Student: The target is HisF, a subunit of imidazole glycerol phosphate synthase, and the binder is a 64-residue minibinder.

Target: MSLLQWGGGVRTIEDVDRLLKAGADKVGMNSAAVTNPSLITEASDRFGAQCIVVAIDAKHVCDTWHVMTHGGSKDTEIDAIEWAKEAEKRGAGEILLTSVDTDGVKNGFDLKLTETVVNAVRIPVIASGGVGKPEHFPEVFKQTDVSAGLAASIFHENTFSIKQVKDQCKLQGVNIRET

Starting binder: MRRRRSRSFRLFVARDANGEIVMAVFLRARTRLDPRSIFRAAARQDGKFPLDPGWTIELEPLRA

Computed backbone of the complex, before any changes:
């Protein structure tokens, strides 16, 4: 059996319970949390904040960012920075932050968004979206205090190798531990 | 507290059943984040990579 689907169908506390009982280490929420923020608190209270990931898709609008739902197609008009703070207040254990502006563009992580969210919350933030070159990895860590940087499809496209990423980290003084 | 530039990181990769890298994550060495949970969340949200029992998650050391 494949890994259980996560994030796409979580709407109720029973869905969270089902995924955790089926072996998931963490449960992610996006649209459901935006629609019903009390779900974050209920899940956090019952299962512990460390189990709850709030995913935020953010798009730059004027002088701030808006929360996007439905795969980035629906603008909720909610301020993404205030939503990150609210998610933390409601009991989220970490934020998976995806920039709609940079995702798939390959011009690097969204440094302004990432730094702004990281400075607004105390829980770990995972940055996603925008990697197109090996130097983009050390860049986000030198420019922000983000806890993690994630890249997916770019490696599948064979644009560059893990070795090239490691070489860029070394060149830029970003230490990658072997253990 | 500001913790830029001089901090250590760990690199993890997720590989498919054929051994091809499908995702990578850099984690600050002192973070409590779990790379398995990040990869599973990303794979489910992206929908472009199969979720199957044959893929692996490995620490990628610096190459000499």
């Amino acid at each position: 059996m494949s890994l259980l689907q996560w994030g796409g169908g979580v709407r109720t506390i029973e869905d969270v319970d089902r995924l955790l009982k089926a072996g998931a280490d963490k449960v992610g929420m996006n649209s459901a949390a935006v629609t019903n923020p009390s779900l974050i608190t209920e899940a956090s209270d019952r299962f512990g904040a460390q189990c709850i990931v709030v995913a935020i898709d953010a798009k730059h609008v004027c002088d701030t960012w808006h929360v996007m739902t439905h795969g980035g197609s629906k603008d909720t008009e909610i301020d993404a920075i205030e939503w990150a703070k609210e998610a933390e207040k409601r009991g989220a254990g970490e934020i998976l932050l995806t920039s709609v502006d940079t995702d798939g563009v390959k011009n690097g992580f969204d440094l302004k968004l990432t730094e702004t969210v990281v400075n607004a919350v105390r829980i770990p933030v995972i940055a996603s979206g925008g990697v197109g070159k090996p130097e983009h990895f050390p860049e986000v860590f030198k420019q922000t205090d983000v806890s993690a940087g994630l890249a997916a499809s770019i490696f599948h496209e064979n644009t560059f190798s893990i070795k090239q990423v490691k070489d860029q980290c070394k060149l830029q003084g970003v230490n990658i531990r072997e253990t | 507290m500001r913790r830029r530039r001089s901090r250590s990181f760990r690199l993890f990769v997720a590989r498919d059943a054929n051994g091809e890298i499908v995702m990578a994550v850099f984690l600050r060495a002192r973070t409590r984040l779990d790379p398995r949970s990040i990869f599973r969340a990303a794979a489910r949200q992206d929908g472009k990579f199969p979720l199957d029992p044959g893929w692996t998650i490995e620490l990628e050391p610096l190459r000499a």

What is the site like?

Tutor: The binder's second strand pairs with the target strand around G149, beside hydrophobic F137 and F141. Its first strand follows the target's tail, and its helix lies over I126 and L150. All structures and binding effects here are a model's predictions, not measurements. I'll use position numbers for the binder and lettered residues for the target.

Student: The first candidate has R to V at position 3, L to H at 27 and L to F at 33. Improvement or liability?

Tutor: A predicted liability. Phenylalanine in the loop at 33 gains A148 but gives up P124 and S147, while histidine keeps A148. The binder shifts, and positions 38 and 39 leave L150. The ring may fit poorly, though no substitution is isolated.

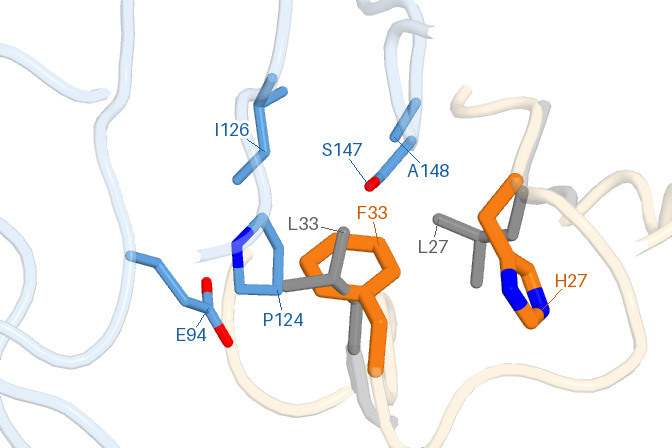
L to F at 33 and L to H at 27 near E94, P124 and A148, with old side chains gray, new ones orange and target residues blue. These views use one predicted model apiece and draw its polar contacts as dashes; the description keeps to bonds found in a majority of the models.

Student: Claim: R to F at position 2 with P to H at 61 beats the running best. Agree?

Tutor: Disagree; it's predicted about equal. Position 2 finds no lasting partner either way. Histidine keeps the backbone hydrogen bond to K166 and adds one to E178's backbone, without evident benefit.

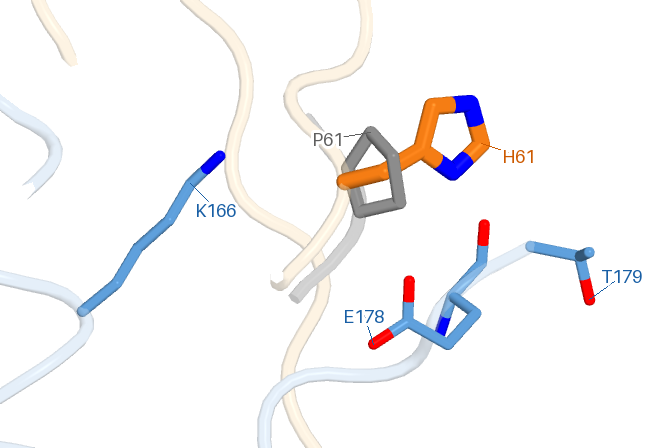
P to H at 61, with K166, E178 and T179.

Student: Which way do R to K at position 44, F to Y at 49 and L to F at 51 push binding?

Tutor: Nowhere, in the model. Lysine loses a hydrogen bond to L4's backbone but stays against Q5 and W6. Tyrosine keeps the old ring's neighbors, A152, S153 and H156, and position 51 remains unengaged.

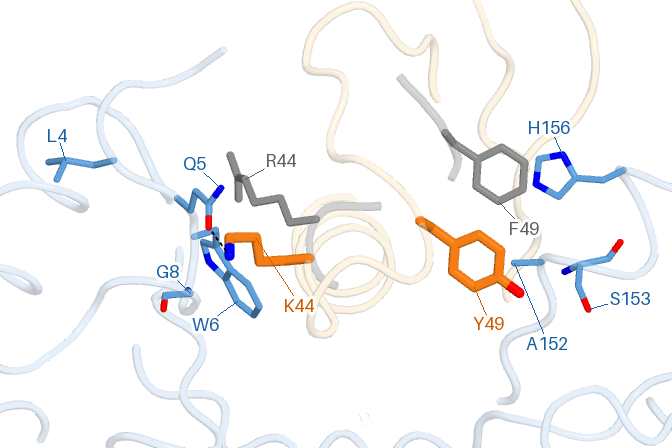
R to K at 44 and F to Y at 49, with W6, A152 and H156.

Student: Do R to Q at position 2 and R to K at 40 help or hurt?

Tutor: Neither, by prediction. Helix position 40 trades contact with L3 for a salt bridge to D25, perhaps an even exchange. Position 2 stays free.

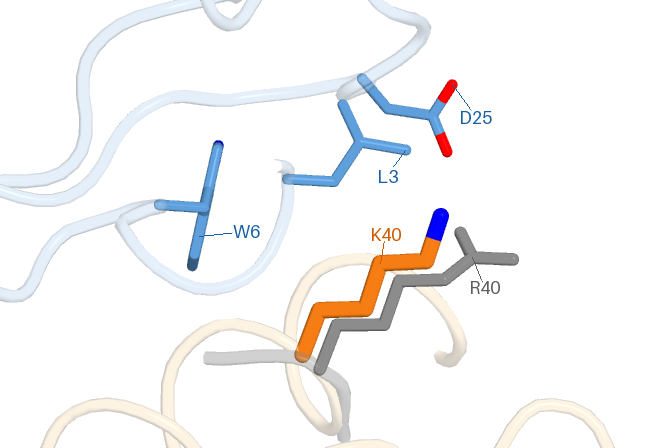
R to K at 40, with L3, W6 and D25.

Student: Claim: R to L at position 2, S to Y at 8, F to M at 9 and A to Y at 24 make a better binder.

Tutor: Disagree; the prediction is about level. Position 8 loses its hydrogen bond to N175, methionine adds C169, and tyrosine at 24 reaches F137 and F160. But the binder moves, taking positions 25 and 39 off L150, so gains and losses may cancel.

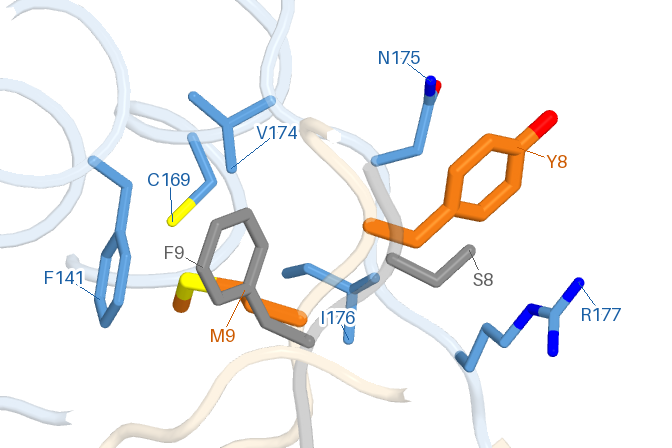
F to M at 9 and S to Y at 8, with F141, C169 and N175.

Student: Where do F to V at position 9 and D to H at 46 send binding?

Tutor: Upward, the model says, giving a new running best. Valine, which suits strands, retains F141, V174 and the backbone pairing with N175 and R177, and adds I176. Histidine only grazes A152, but also removes a negative charge, so either substitution could be responsible.

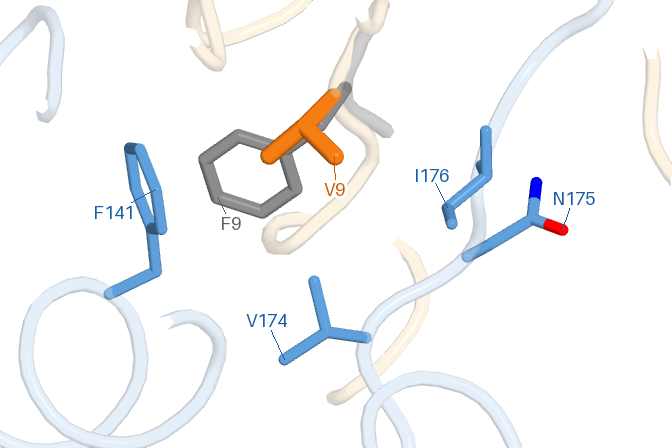
F to V at 9, with F141, V174 and I176.

Student: Are V to E at position 9 and V to N at 25 an asset or a liability?

Tutor: A large predicted liability. Glutamate loses I176 and puts a charge beside F141 and V174, while asparagine sets a polar amide against L150. The binder shifts, and position 7 unpairs from N175. Burying polar groups against hydrophobic ones is the likely cost.

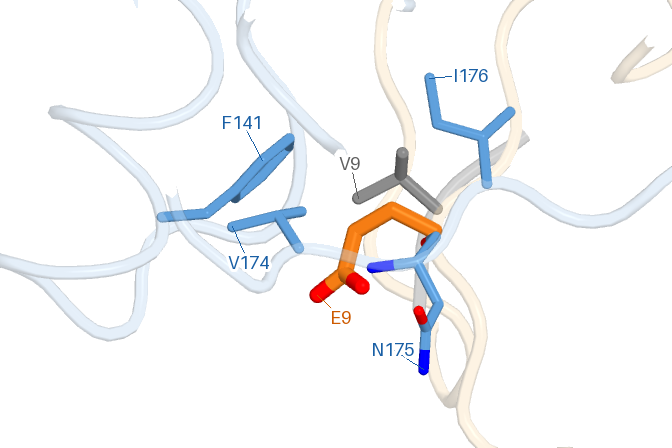
V to E at 9, with F141, V174 and I176.

Student: Claim: I to F at position 21, S to Q at 37 and P to D at 61 improve on the running best.

Tutor: Disagree; predicted binding is worse. Phenylalanine keeps I162 but loses F155, and glutamine adds D25 alongside K26. Aspartate lands near E178, where repulsion may contribute.

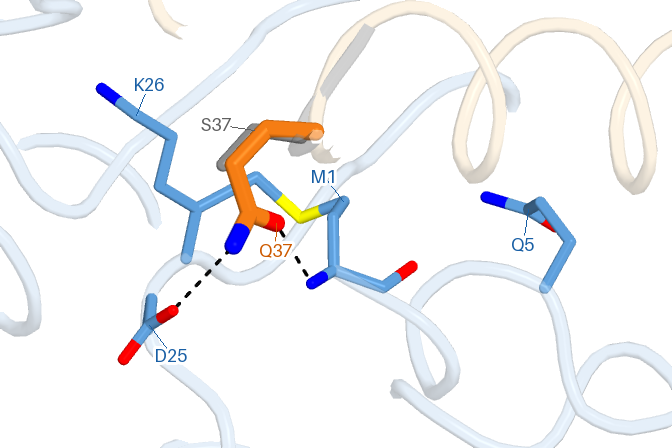
S to Q at 37, with D25 and K26.

Student: In which direction do S to E at position 37, Q to K at 45 and L to Y at 62 move binding?

Tutor: It's predicted to stay put. Lysine turns a hydrogen bond with D57 into a salt bridge and reaches T98. Tyrosine exchanges E178 for K170 and I176. Glutamate sits near the like-charged D25, possibly offsetting any gain.

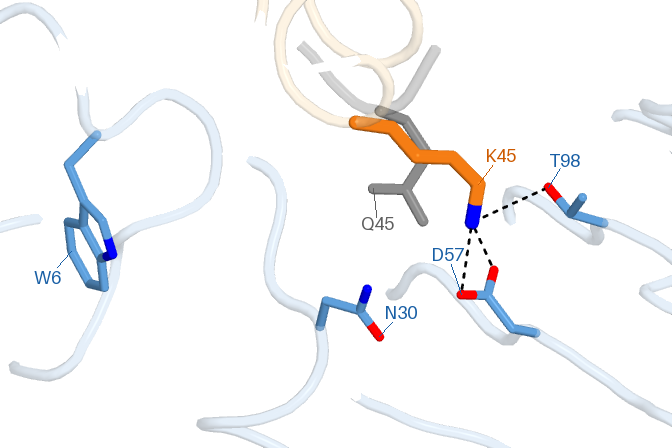
Q to K at 45, with D57 and T98.

Student: Do L to I at position 11, L to F at 27, E to P at 60 and L to F at 62 improve binding?

Tutor: They're a computed liability. Isoleucine adds I176 and position 27 settles against A148, but proline removes the salt bridge to K166, and position 62 leaves E178 for I162. Those losses near the target's end plausibly matter.

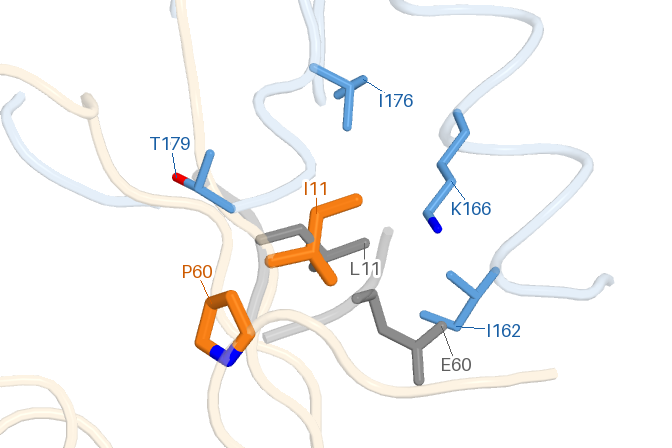
L to I at 11 and E to P at 60, with I162, K166 and I176.

Student: Claim: F to L at position 26, T to V at 31 and A to I at 41 bind better.

Tutor: Agreed, as a prediction, and this becomes the running best. Leucine keeps F137, F141 and the pairing with G149, while releasing V165, C169 and I176. Valine rests more firmly on S147, and isoleucine reaches K26, G28 and V53, where alanine met W6. Better filling beneath the helix may help, but the credit can't be divided.

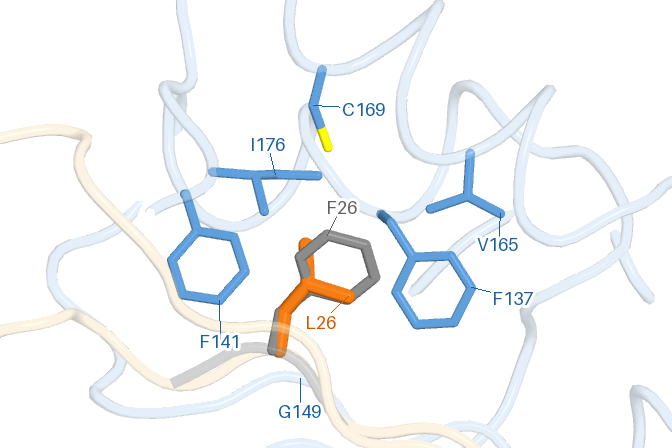
F to L at 26, with F137, F141 and G149.

Student: Which way does binding go with A to H at position 24, R to F at 28 and L to M at 51?

Tutor: Sharply downward in the prediction, which can't place the binder reliably. Arginine had hydrogen-bonded to the backbones of F141, T144 and V146, something phenylalanine's ring cannot do. I suspect that loss, since position 24 tolerated tyrosine earlier, but the new contacts are unknown.

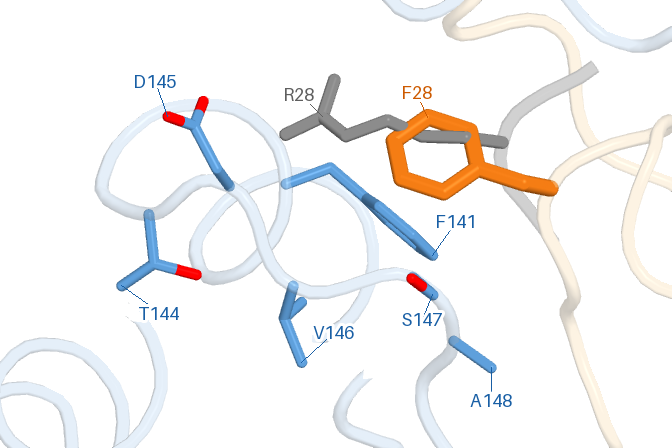
R to F at 28, with F141, T144 and V146.

Student: Do S to Q at position 8, V to E at 22, A to P at 29 and L to F at 51 help or hinder?

Tutor: Neither; they're predicted neutral. Glutamate hydrogen-bonds to H156 and pairs its backbone with S153, and glutamine extends along N175 and I176. Against that, proline loses R177 and position 7 unpairs from N175.

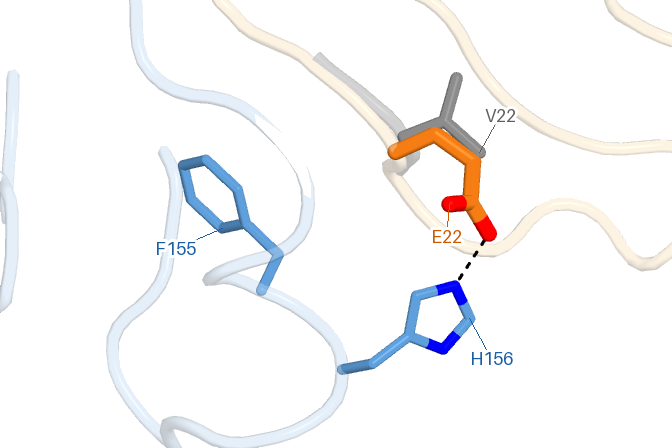
V to E at 22, with F155 and H156.

Student: Claim: H to R at position 46 with L to F at 62 outdoes the running best.

Tutor: Disagree; the model has them about even. Arginine forms a salt bridge with D103, but phenylalanine loses I176 and the backbone hydrogen bond to E178, possibly canceling the gain.

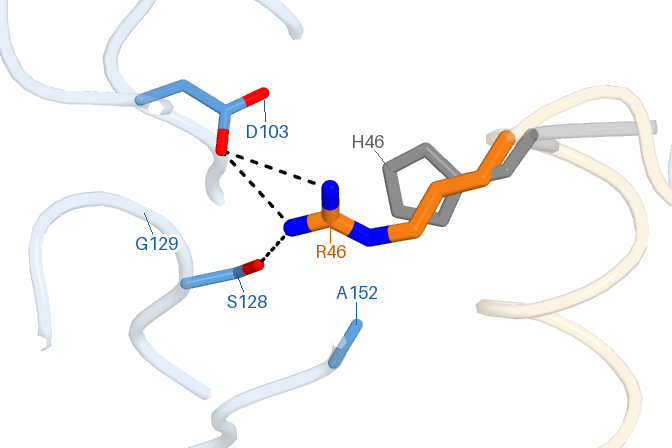
H to R at 46, with D103 and A152.

Student: Where do R to K at position 10, M to A at 23, L to Y at 59 and L to A at 62 push binding?

Tutor: Upward, by prediction, and all are carried forward. Alanine at 62 keeps I176 and E178 and pairs its backbone with R177, while tyrosine hydrogen-bonds to T179's backbone. Position 23 retains A152, and position 48 gains a salt bridge to D103. A better-held target tail may outweigh the new lysine's closeness to positive R177.

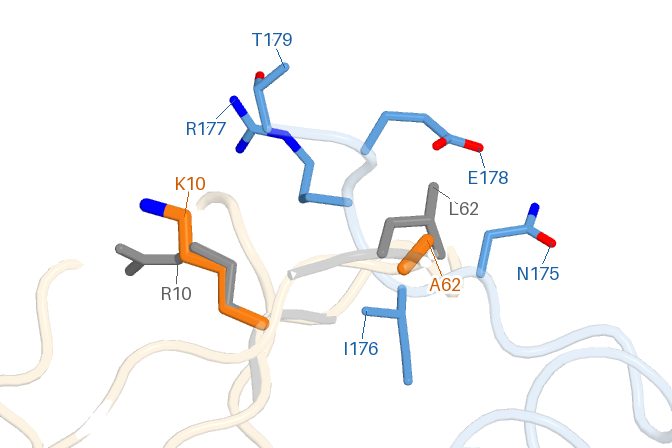
L to A at 62 and R to K at 10, with I176, R177 and E178.

Student: Are R to K at position 7, L to Q at 33 and A to K at 62 a gain or a liability?

Tutor: A predicted liability. Position 7 loses K142. Glutamine hydrogen-bonds to E94 but abandons I126 and S147, and lysine at 62 gains a salt bridge with E178 while losing I176 and the R177 pairing. The polar gains apparently don't repay those losses.

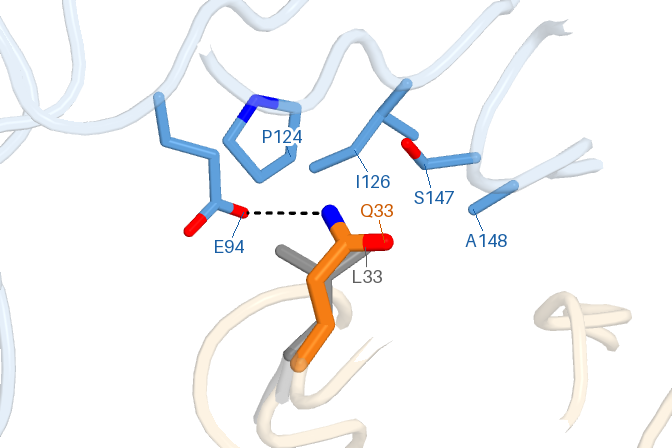
L to Q at 33, with E94, P124 and I126.

Student: Which design is best overall?

Tutor: The one that introduced alanine at 62. It's predicted to bind far better than the start, with a confidently modelled interface.

Final binder: MRRRRSRSVKLFVARDANGEIVAAVLLRARVRLDPRSIFRIAARQHGKFPLDPGWTIEYEPARA

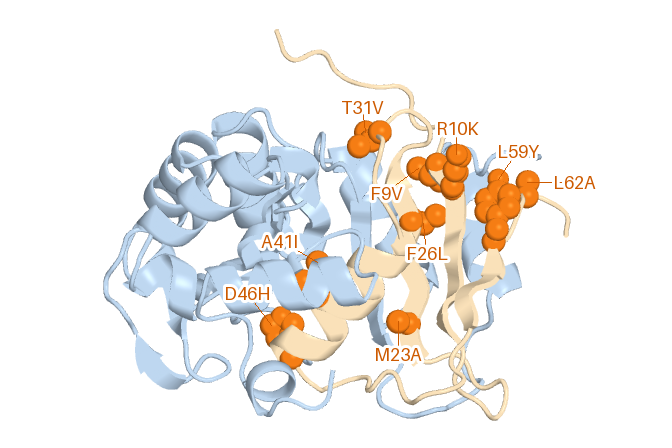
The final complex, with the target pale blue, the binder pale orange and side chains that differ from the start as orange spheres.

Student: What does this target want from a binder?

Tutor: Substitutions came in groups, so individual preferences are inferences. The predictions favor backbone pairing along S147, G149 and A151, and along N175 and R177. They favor compact hydrophobic side chains: valine at 9 and leucine at 26 against F141, valine at 25 against L150, valine at 31 by S147, leucine at 33 by I126, and isoleucine at 41 by V53.

Among polar contacts, they favor arginine at 28 for the target's backbone, glutamate at 60 for K166 and tyrosine at 59 for T179, with a small residue at 62. They disfavor polar groups at 9, 25 and 33, rings at 27, 28 and 33, and an acid at 61 beside E178. Extra salt bridges bring no dependable predicted gain, especially when they cost packing or backbone pairing.